# Substitutions in a nanobody against Helicobacter acylphosphatase

The target was an acylphosphatase from an unclassified Helicobacter.

Target sequence: MTKTIKITITGKVQGVGYRKFSKANADTLGITGTSKNLADGSVEIYAQGEQAPLDTFLDLLKTGPQRANVNDLKCEAIAGKHFSHFEILE

Starting nanobody: QVQLQESGGGLVQTGGSLRLSCKASGRSISTYIVAWSRQAPGKQREFVASISDGGRVTYYSGSVKGRFTVSRDNAKETVYLQMNDLKPEDSAVYYCAATQRPGGWSRLELYDYWGRGTQVTVSS

Every structure and binding outcome here is a computed prediction, with no experimental measurement behind it.

## CDR3 and the target helix

The first trial substituted G to A at position 103 of the nanobody (numbered sequentially along the chain). This CDR3 glycine only grazed the target's D55 and D59. Relative to the parent sequence, the substitution weakened the predicted association. Alanine grazed the same residues, so the contacts offered no explanation, though the loop may need glycine's backbone freedom.

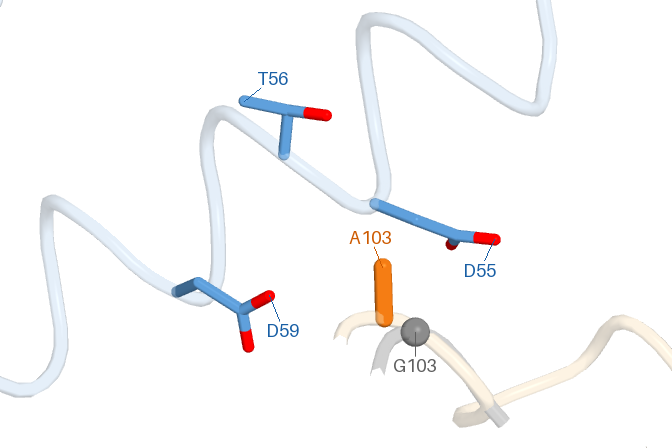
G to A at position 103 near target D55, T56 and D59, with the old side chain gray, the new one orange and target residues blue. These views use one predicted model apiece and draw its polar contacts as dashes; the text counts only contacts that most of the models share.

Next came R to S at position 107, where arginine lay against target Q51 and formed a salt bridge with D55. The modelled variant seemed to bind less strongly than the parent sequence. Serine hydrogen-bonded to D55, but this probably could not replace both the charge pairing and the packing of a long side chain.

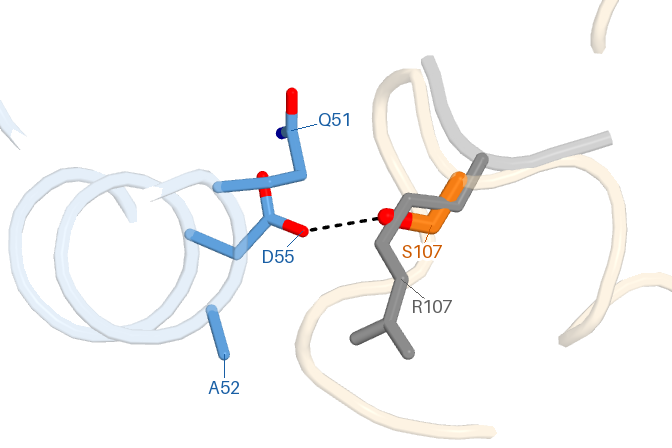
R to S at position 107, with target Q51, A52 and D55.

## CDR2 and the target strand

The third trial tried Y to L at position 59, whose ring rested on target L58 and C75. With this substitution, binding was predicted to be severely compromised. Leucine kept C75 but lost L58, and new contacts from nanobody K65, S106 and R107 did not compensate. The aromatic ring was probably needed to span this hydrophobic patch between helix and strand.

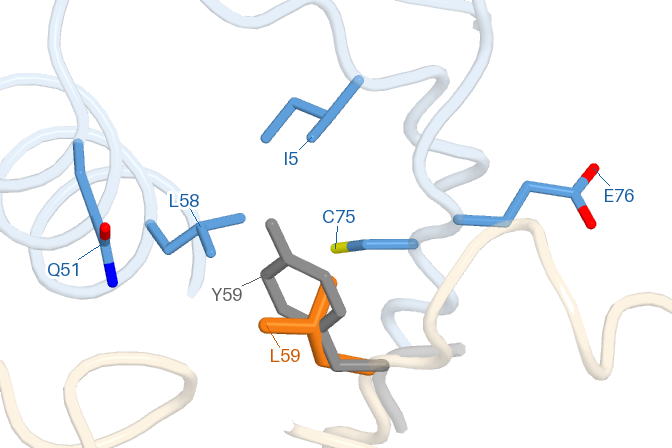
Y to L at position 59, with target I5, Q51, L58, C75 and E76.

The fourth trial combined T to P at position 58 with G to D at position 103. Nanobody T58 made backbone-to-backbone hydrogen bonds with target L73 and C75, as in a β-sheet, while G103 skimmed D55 and D59. The variant's predicted affinity sank far below that of the parent sequence, and it could not be placed reliably on the target. Proline lacks the amide hydrogen used in strand pairing, and aspartate would approach two like charges, so either might have contributed.

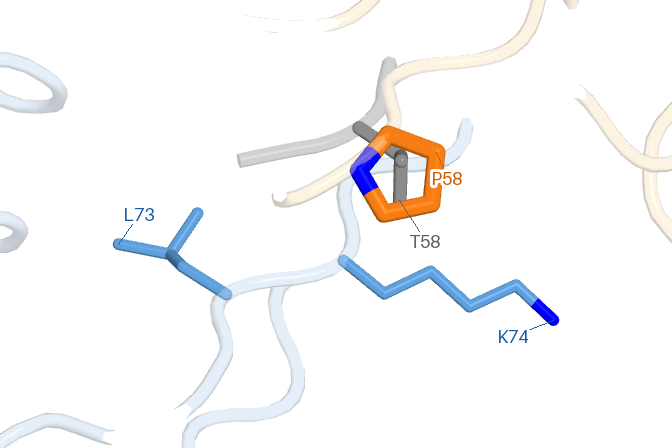
T to P at position 58 near target L73 and K74, with the variant laid onto the parent's pose.

The fifth trial made V to E at position 57, where valine sat against target K62 and L73. The substitution greatly weakened the computed association relative to the parent sequence, leaving no dependable binding pose. Despite the nearby lysine, burying a carboxylate against leucine was probably too costly.

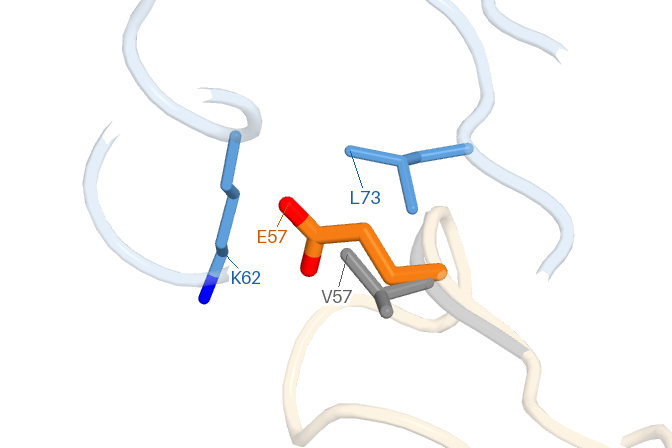
V to E at position 57 near target K62 and L73, with the variant laid onto the parent's pose.

The sixth trial took T to P at position 58 alone, within the backbone pairing to target L73 and C75. This variant appeared in the prediction to bind far less strongly than the parent sequence, and its placement was uncertain. Proline was thus sufficient for a large loss, presumably by disrupting the paired strand.

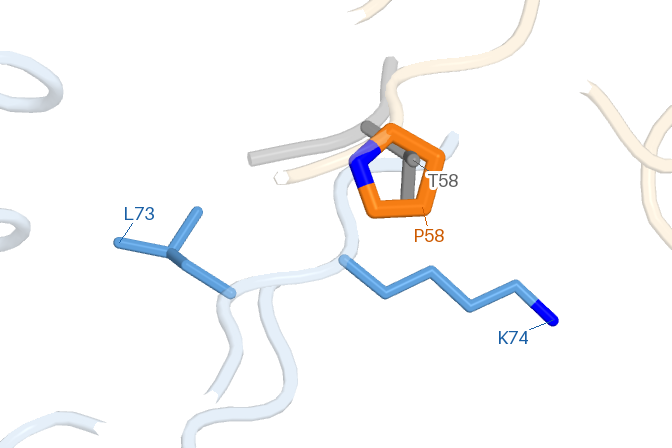
The single T to P substitution at position 58, laid onto the parent's pose beside target L73 and K74.

The seventh trial paired D to N at position 53 with Y to E at position 59. Nanobody D53 formed a salt bridge with target K62, and Y59 covered L58 and C75. Together, the substitutions were expected to compromise binding badly, and no trustworthy pose emerged. One removed a charge partner and the other brought charge to a hydrophobic patch, but their effects could not be separated.

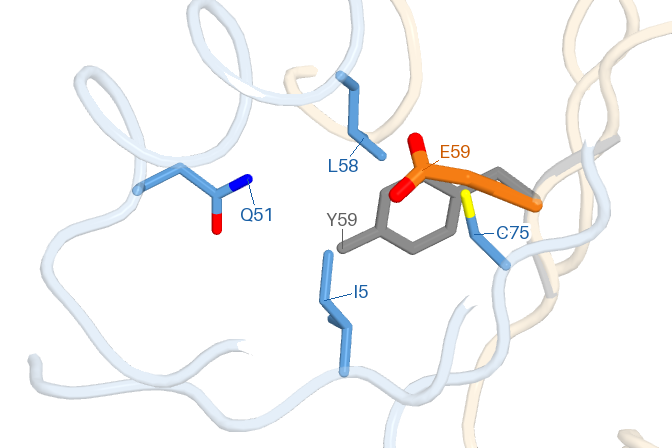
Y to E at position 59 near target I5, Q51, L58 and C75, with the variant laid onto the parent's pose.

The eighth trial substituted T to I at position 58, the residue paired with the backbone of target L73 and C75. Predicted affinity fell well below that of the parent sequence. Yet the pairing survived, and nanobody K65 gained a contact with target E76, so the contacts did not explain the large drop. Threonine's smaller size or its hydroxyl may matter as well as its backbone.

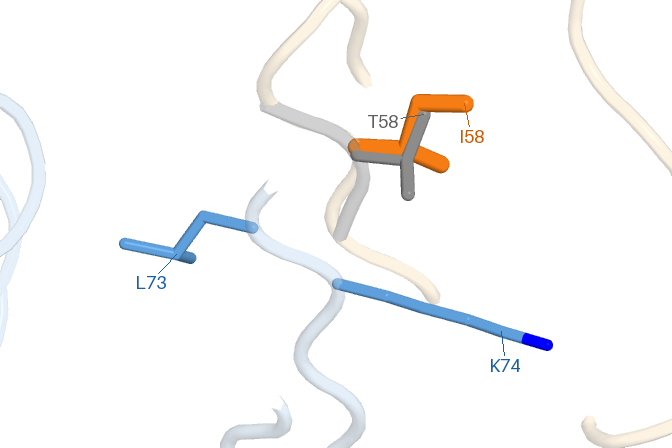
T to I at position 58, with target L73 and K74.

## The edges of the interface

The ninth trial introduced G to K at position 55 in CDR2, where glycine just brushed target D72. The substitution left the predicted association essentially unaltered. Lysine also only brushed D72 and formed no salt bridge, suggesting room for a long side chain but little for it to do. The parent sequence was still the starting nanobody.

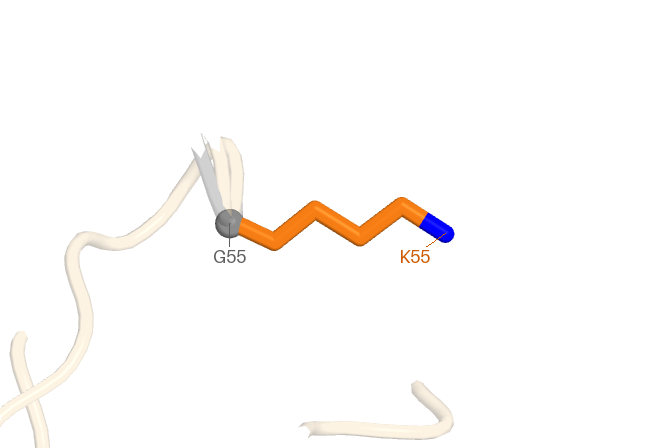
G to K at position 55, with no target residue close enough to be drawn.

The tenth trial made I to K at position 33, a CDR1 residue with no lasting contact with the target. The modelled variant seemed to bind more strongly and became the parent sequence. Lysine made no steady contact either, but the backbone of nanobody G104 gained a hydrogen bond to target D55. The effect was probably indirect, perhaps through the seating of CDR3 or added positive charge facing an acidic helix.

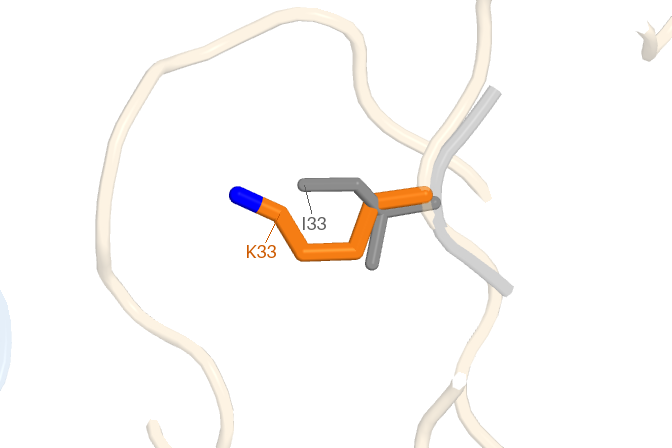
I to K at position 33, with no target residue near enough to be shown.

## The helix and strand faces

With K33 carried forward, the eleventh trial tried V to D at position 57, whose valine contacted target K62 and L73. Binding was predicted to be heavily compromised, and the complex had no well-defined arrangement. As with glutamate, the likely problem was a negative charge against L73, here held even closer to the paired backbone.

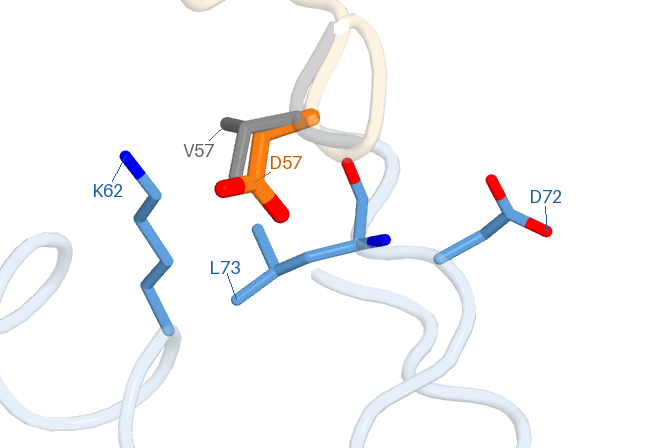
V to D at position 57 near target K62, D72 and L73, with the variant laid onto the parent's pose.

The twelfth trial substituted G to Y at position 103, in light contact with target D55 and D59. The variant's computed affinity dropped below that of the parent sequence. The ring found no firmer contact, although nanobody R56 gained a hydrogen bond to the backbone of target N71. Since small and large side chains had both done worse, the loop probably preferred glycine here.

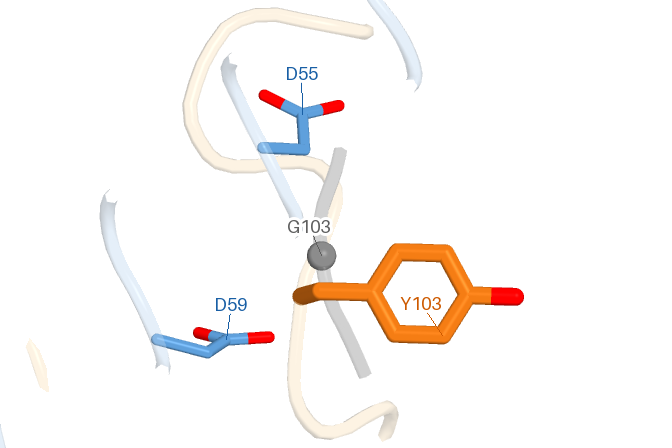
G to Y at position 103, with target D55 and D59.

The thirteenth trial made R to F at position 107, replacing the arginine that touched target Q51 and paired with D55. Relative to the parent sequence, this weakened the modelled association. Phenylalanine kept Q51 but lost the salt bridge, while nanobody R56 again bonded to the target's N71 backbone. Neither serine's hydrogen bond nor phenylalanine's bulk had matched arginine, pointing to the importance of its charge.

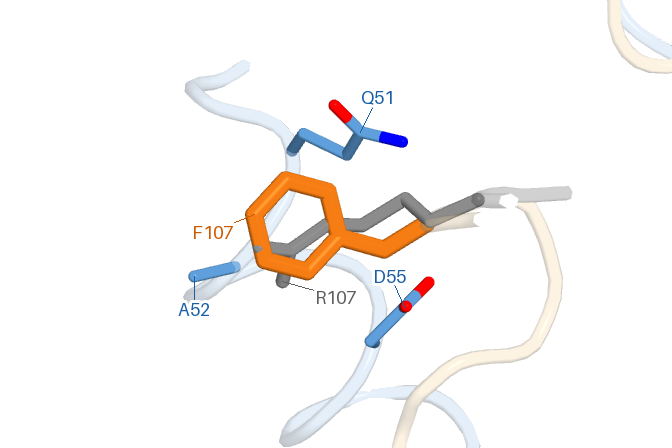
R to F at position 107, with target Q51, A52 and D55.

The fourteenth trial applied V to E at position 57, against target K62 and L73, this time with nanobody K33 present. The variant was predicted to bind much less strongly than the parent sequence and again could not be positioned with confidence. K33 apparently did not offset the cost of an acidic residue here.

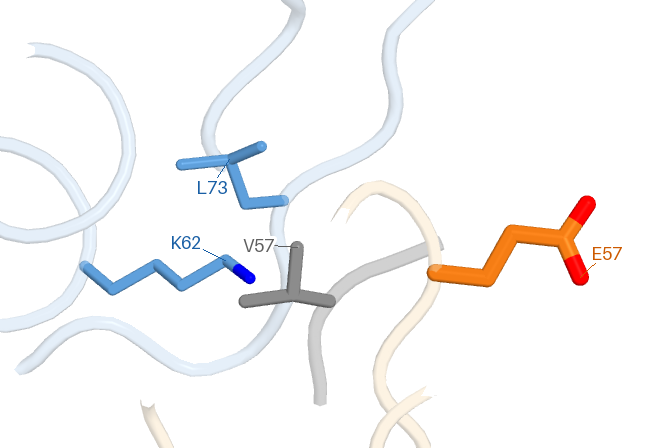
V to E at position 57 in the K33 background, with target K62 and L73.

The fifteenth trial tried V to A at position 57, trimming the side chain that met target K62 and L73. Binding was predicted to improve, and A57 joined K33 in the parent sequence. Alanine kept both contacts, and nanobody W105 now reached K62 and L73 too. The smaller side chain probably made room for the tryptophan while keeping the site nonpolar, as the acidic replacements had not.

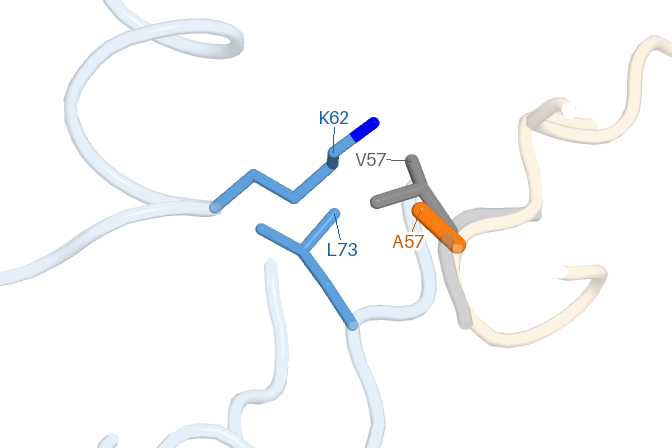
V to A at position 57, with target K62 and L73.

## The CDR2 turn and its neighbors

The sixteenth trial combined G to K at position 55 with G to A at position 104. Nanobody G55 by now had no steady target contact, while the G104 backbone hydrogen-bonded to target D55. The variant's predicted affinity rose above that of the parent sequence, and both substitutions were carried forward.

K55 settled against target V70, while A104 lost its steady contact. Nanobody R56 traded packing against target N71 for packing and a salt bridge with D72. Nanobody D53 added a backbone hydrogen bond to target K62, which W105 no longer contacted. A better-seated CDR2 turn may explain the gain, but neither substitution could take the credit: K55 alone had been neutral in an earlier background, and A104 was not tested alone.

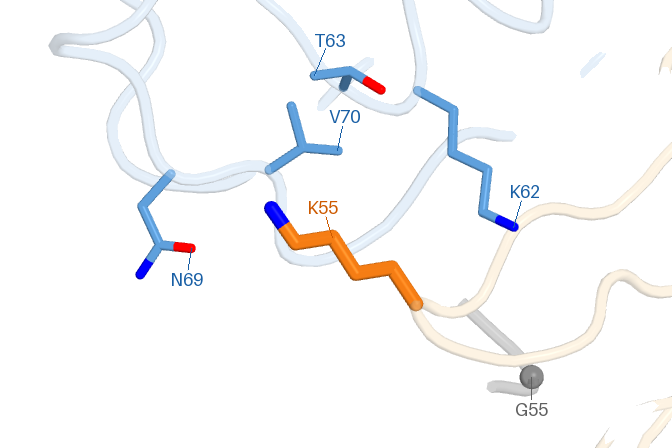
G to K at position 55 near target K62, T63, N69 and V70, with the old binder laid onto the new pose.

The seventeenth trial joined R to Y at position 56 with Y to G at position 59. Nanobody R56 made a salt bridge with target D72 and paired with the L73 backbone, while Y59 lay over L58 and C75. The substitutions sharply weakened the predicted association relative to the parent sequence.

Y56 kept the backbone pairing and still leaned on D72, but without the salt bridge, and G59 scarcely reached C75. Nanobody W105 picked up target C75 but lost a hydrogen bond to the D55 backbone, and nanobody D53 lost its backbone bond to K62. Removing the ring at position 59 plausibly hurt, as it had with leucine, though the share due to Y56 was unknown.

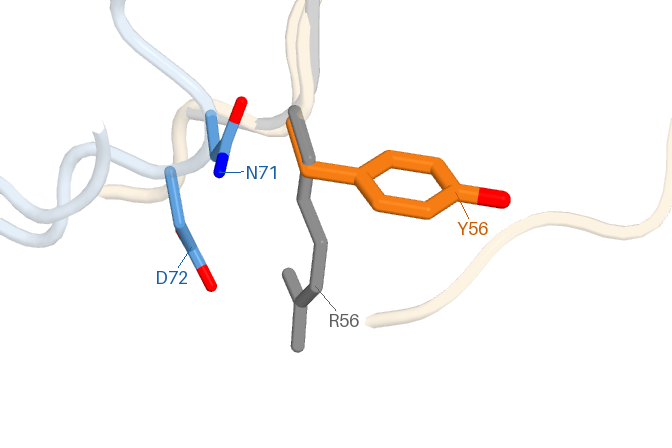
R to Y at position 56, with target N71 and D72.

The eighteenth trial substituted K to Y at position 55, where lysine rested against target V70. The modelled variant seemed to bind less strongly than the parent sequence. Tyrosine instead lay against target K62 and hydrogen-bonded to its backbone, and nanobody W105 also regained K62. However, the nanobody lost D53's backbone bond to K62 and R56's salt bridge with D72, suggesting that the ring shifted the turn at the expense of better contacts.

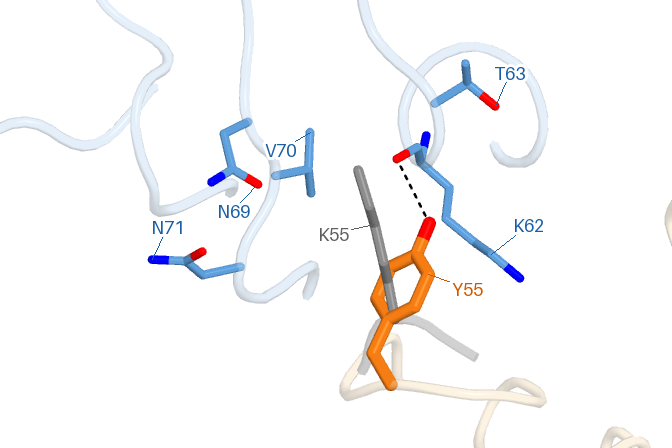
K to Y at position 55, with target K62, T63, N69, V70 and N71.

## The interface as a whole

The best design came from the sixteenth trial and carried K33, K55, A57 and A104. It was predicted to bind far better than the starting nanobody, with a confidently modelled interface.

Final nanobody: QVQLQESGGGLVQTGGSLRLSCKASGRSISTYKVAWSRQAPGKQREFVASISDGKRATYYSGSVKGRFTVSRDNAKETVYLQMNDLKPEDSAVYYCAATQRPGAWSRLELYDYWGRGTQVTVSS

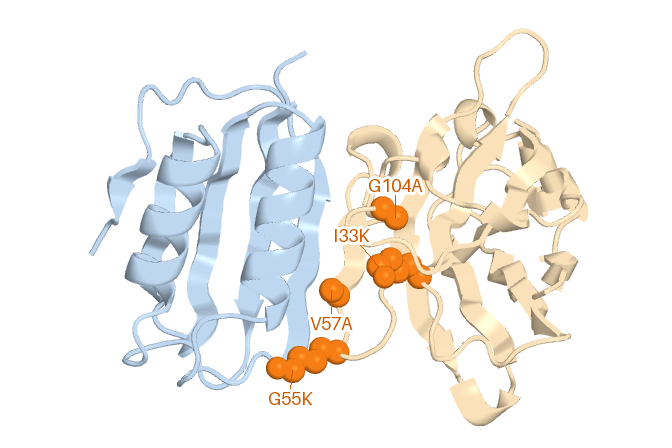
The final complex, with the target pale blue, the nanobody pale orange and side chains that differ from the start shown as orange spheres.

The predictions favor a binder that pairs with the target's strand, using the backbones of binder R56, T58 and Y60 against target L73, C75 and A77. They favor threonine at position 58, a small nonpolar residue at 57 beside target L73, and an aromatic ring at 59 over target L58 and C75. Binder W105 covers target L58 and L73 and hydrogen-bonds to D55 and D59, while binder S106 bonds to Q51, though neither was varied.

Around this core, the models favor complementary charges: binder R107 with target D55, binder D53 with target K62, and binder R56 with target D72. Only the first was tested by single substitutions. They also favor glycine at 103, lysine at 33 despite its lack of direct contact, and lysine at 55 together with alanine at 104. On the same predictions, a binder should avoid acidic residues at 57, proline or isoleucine at 58, loss of the ring at 59, uncharged residues at 107, and tyrosine at 55 or 103.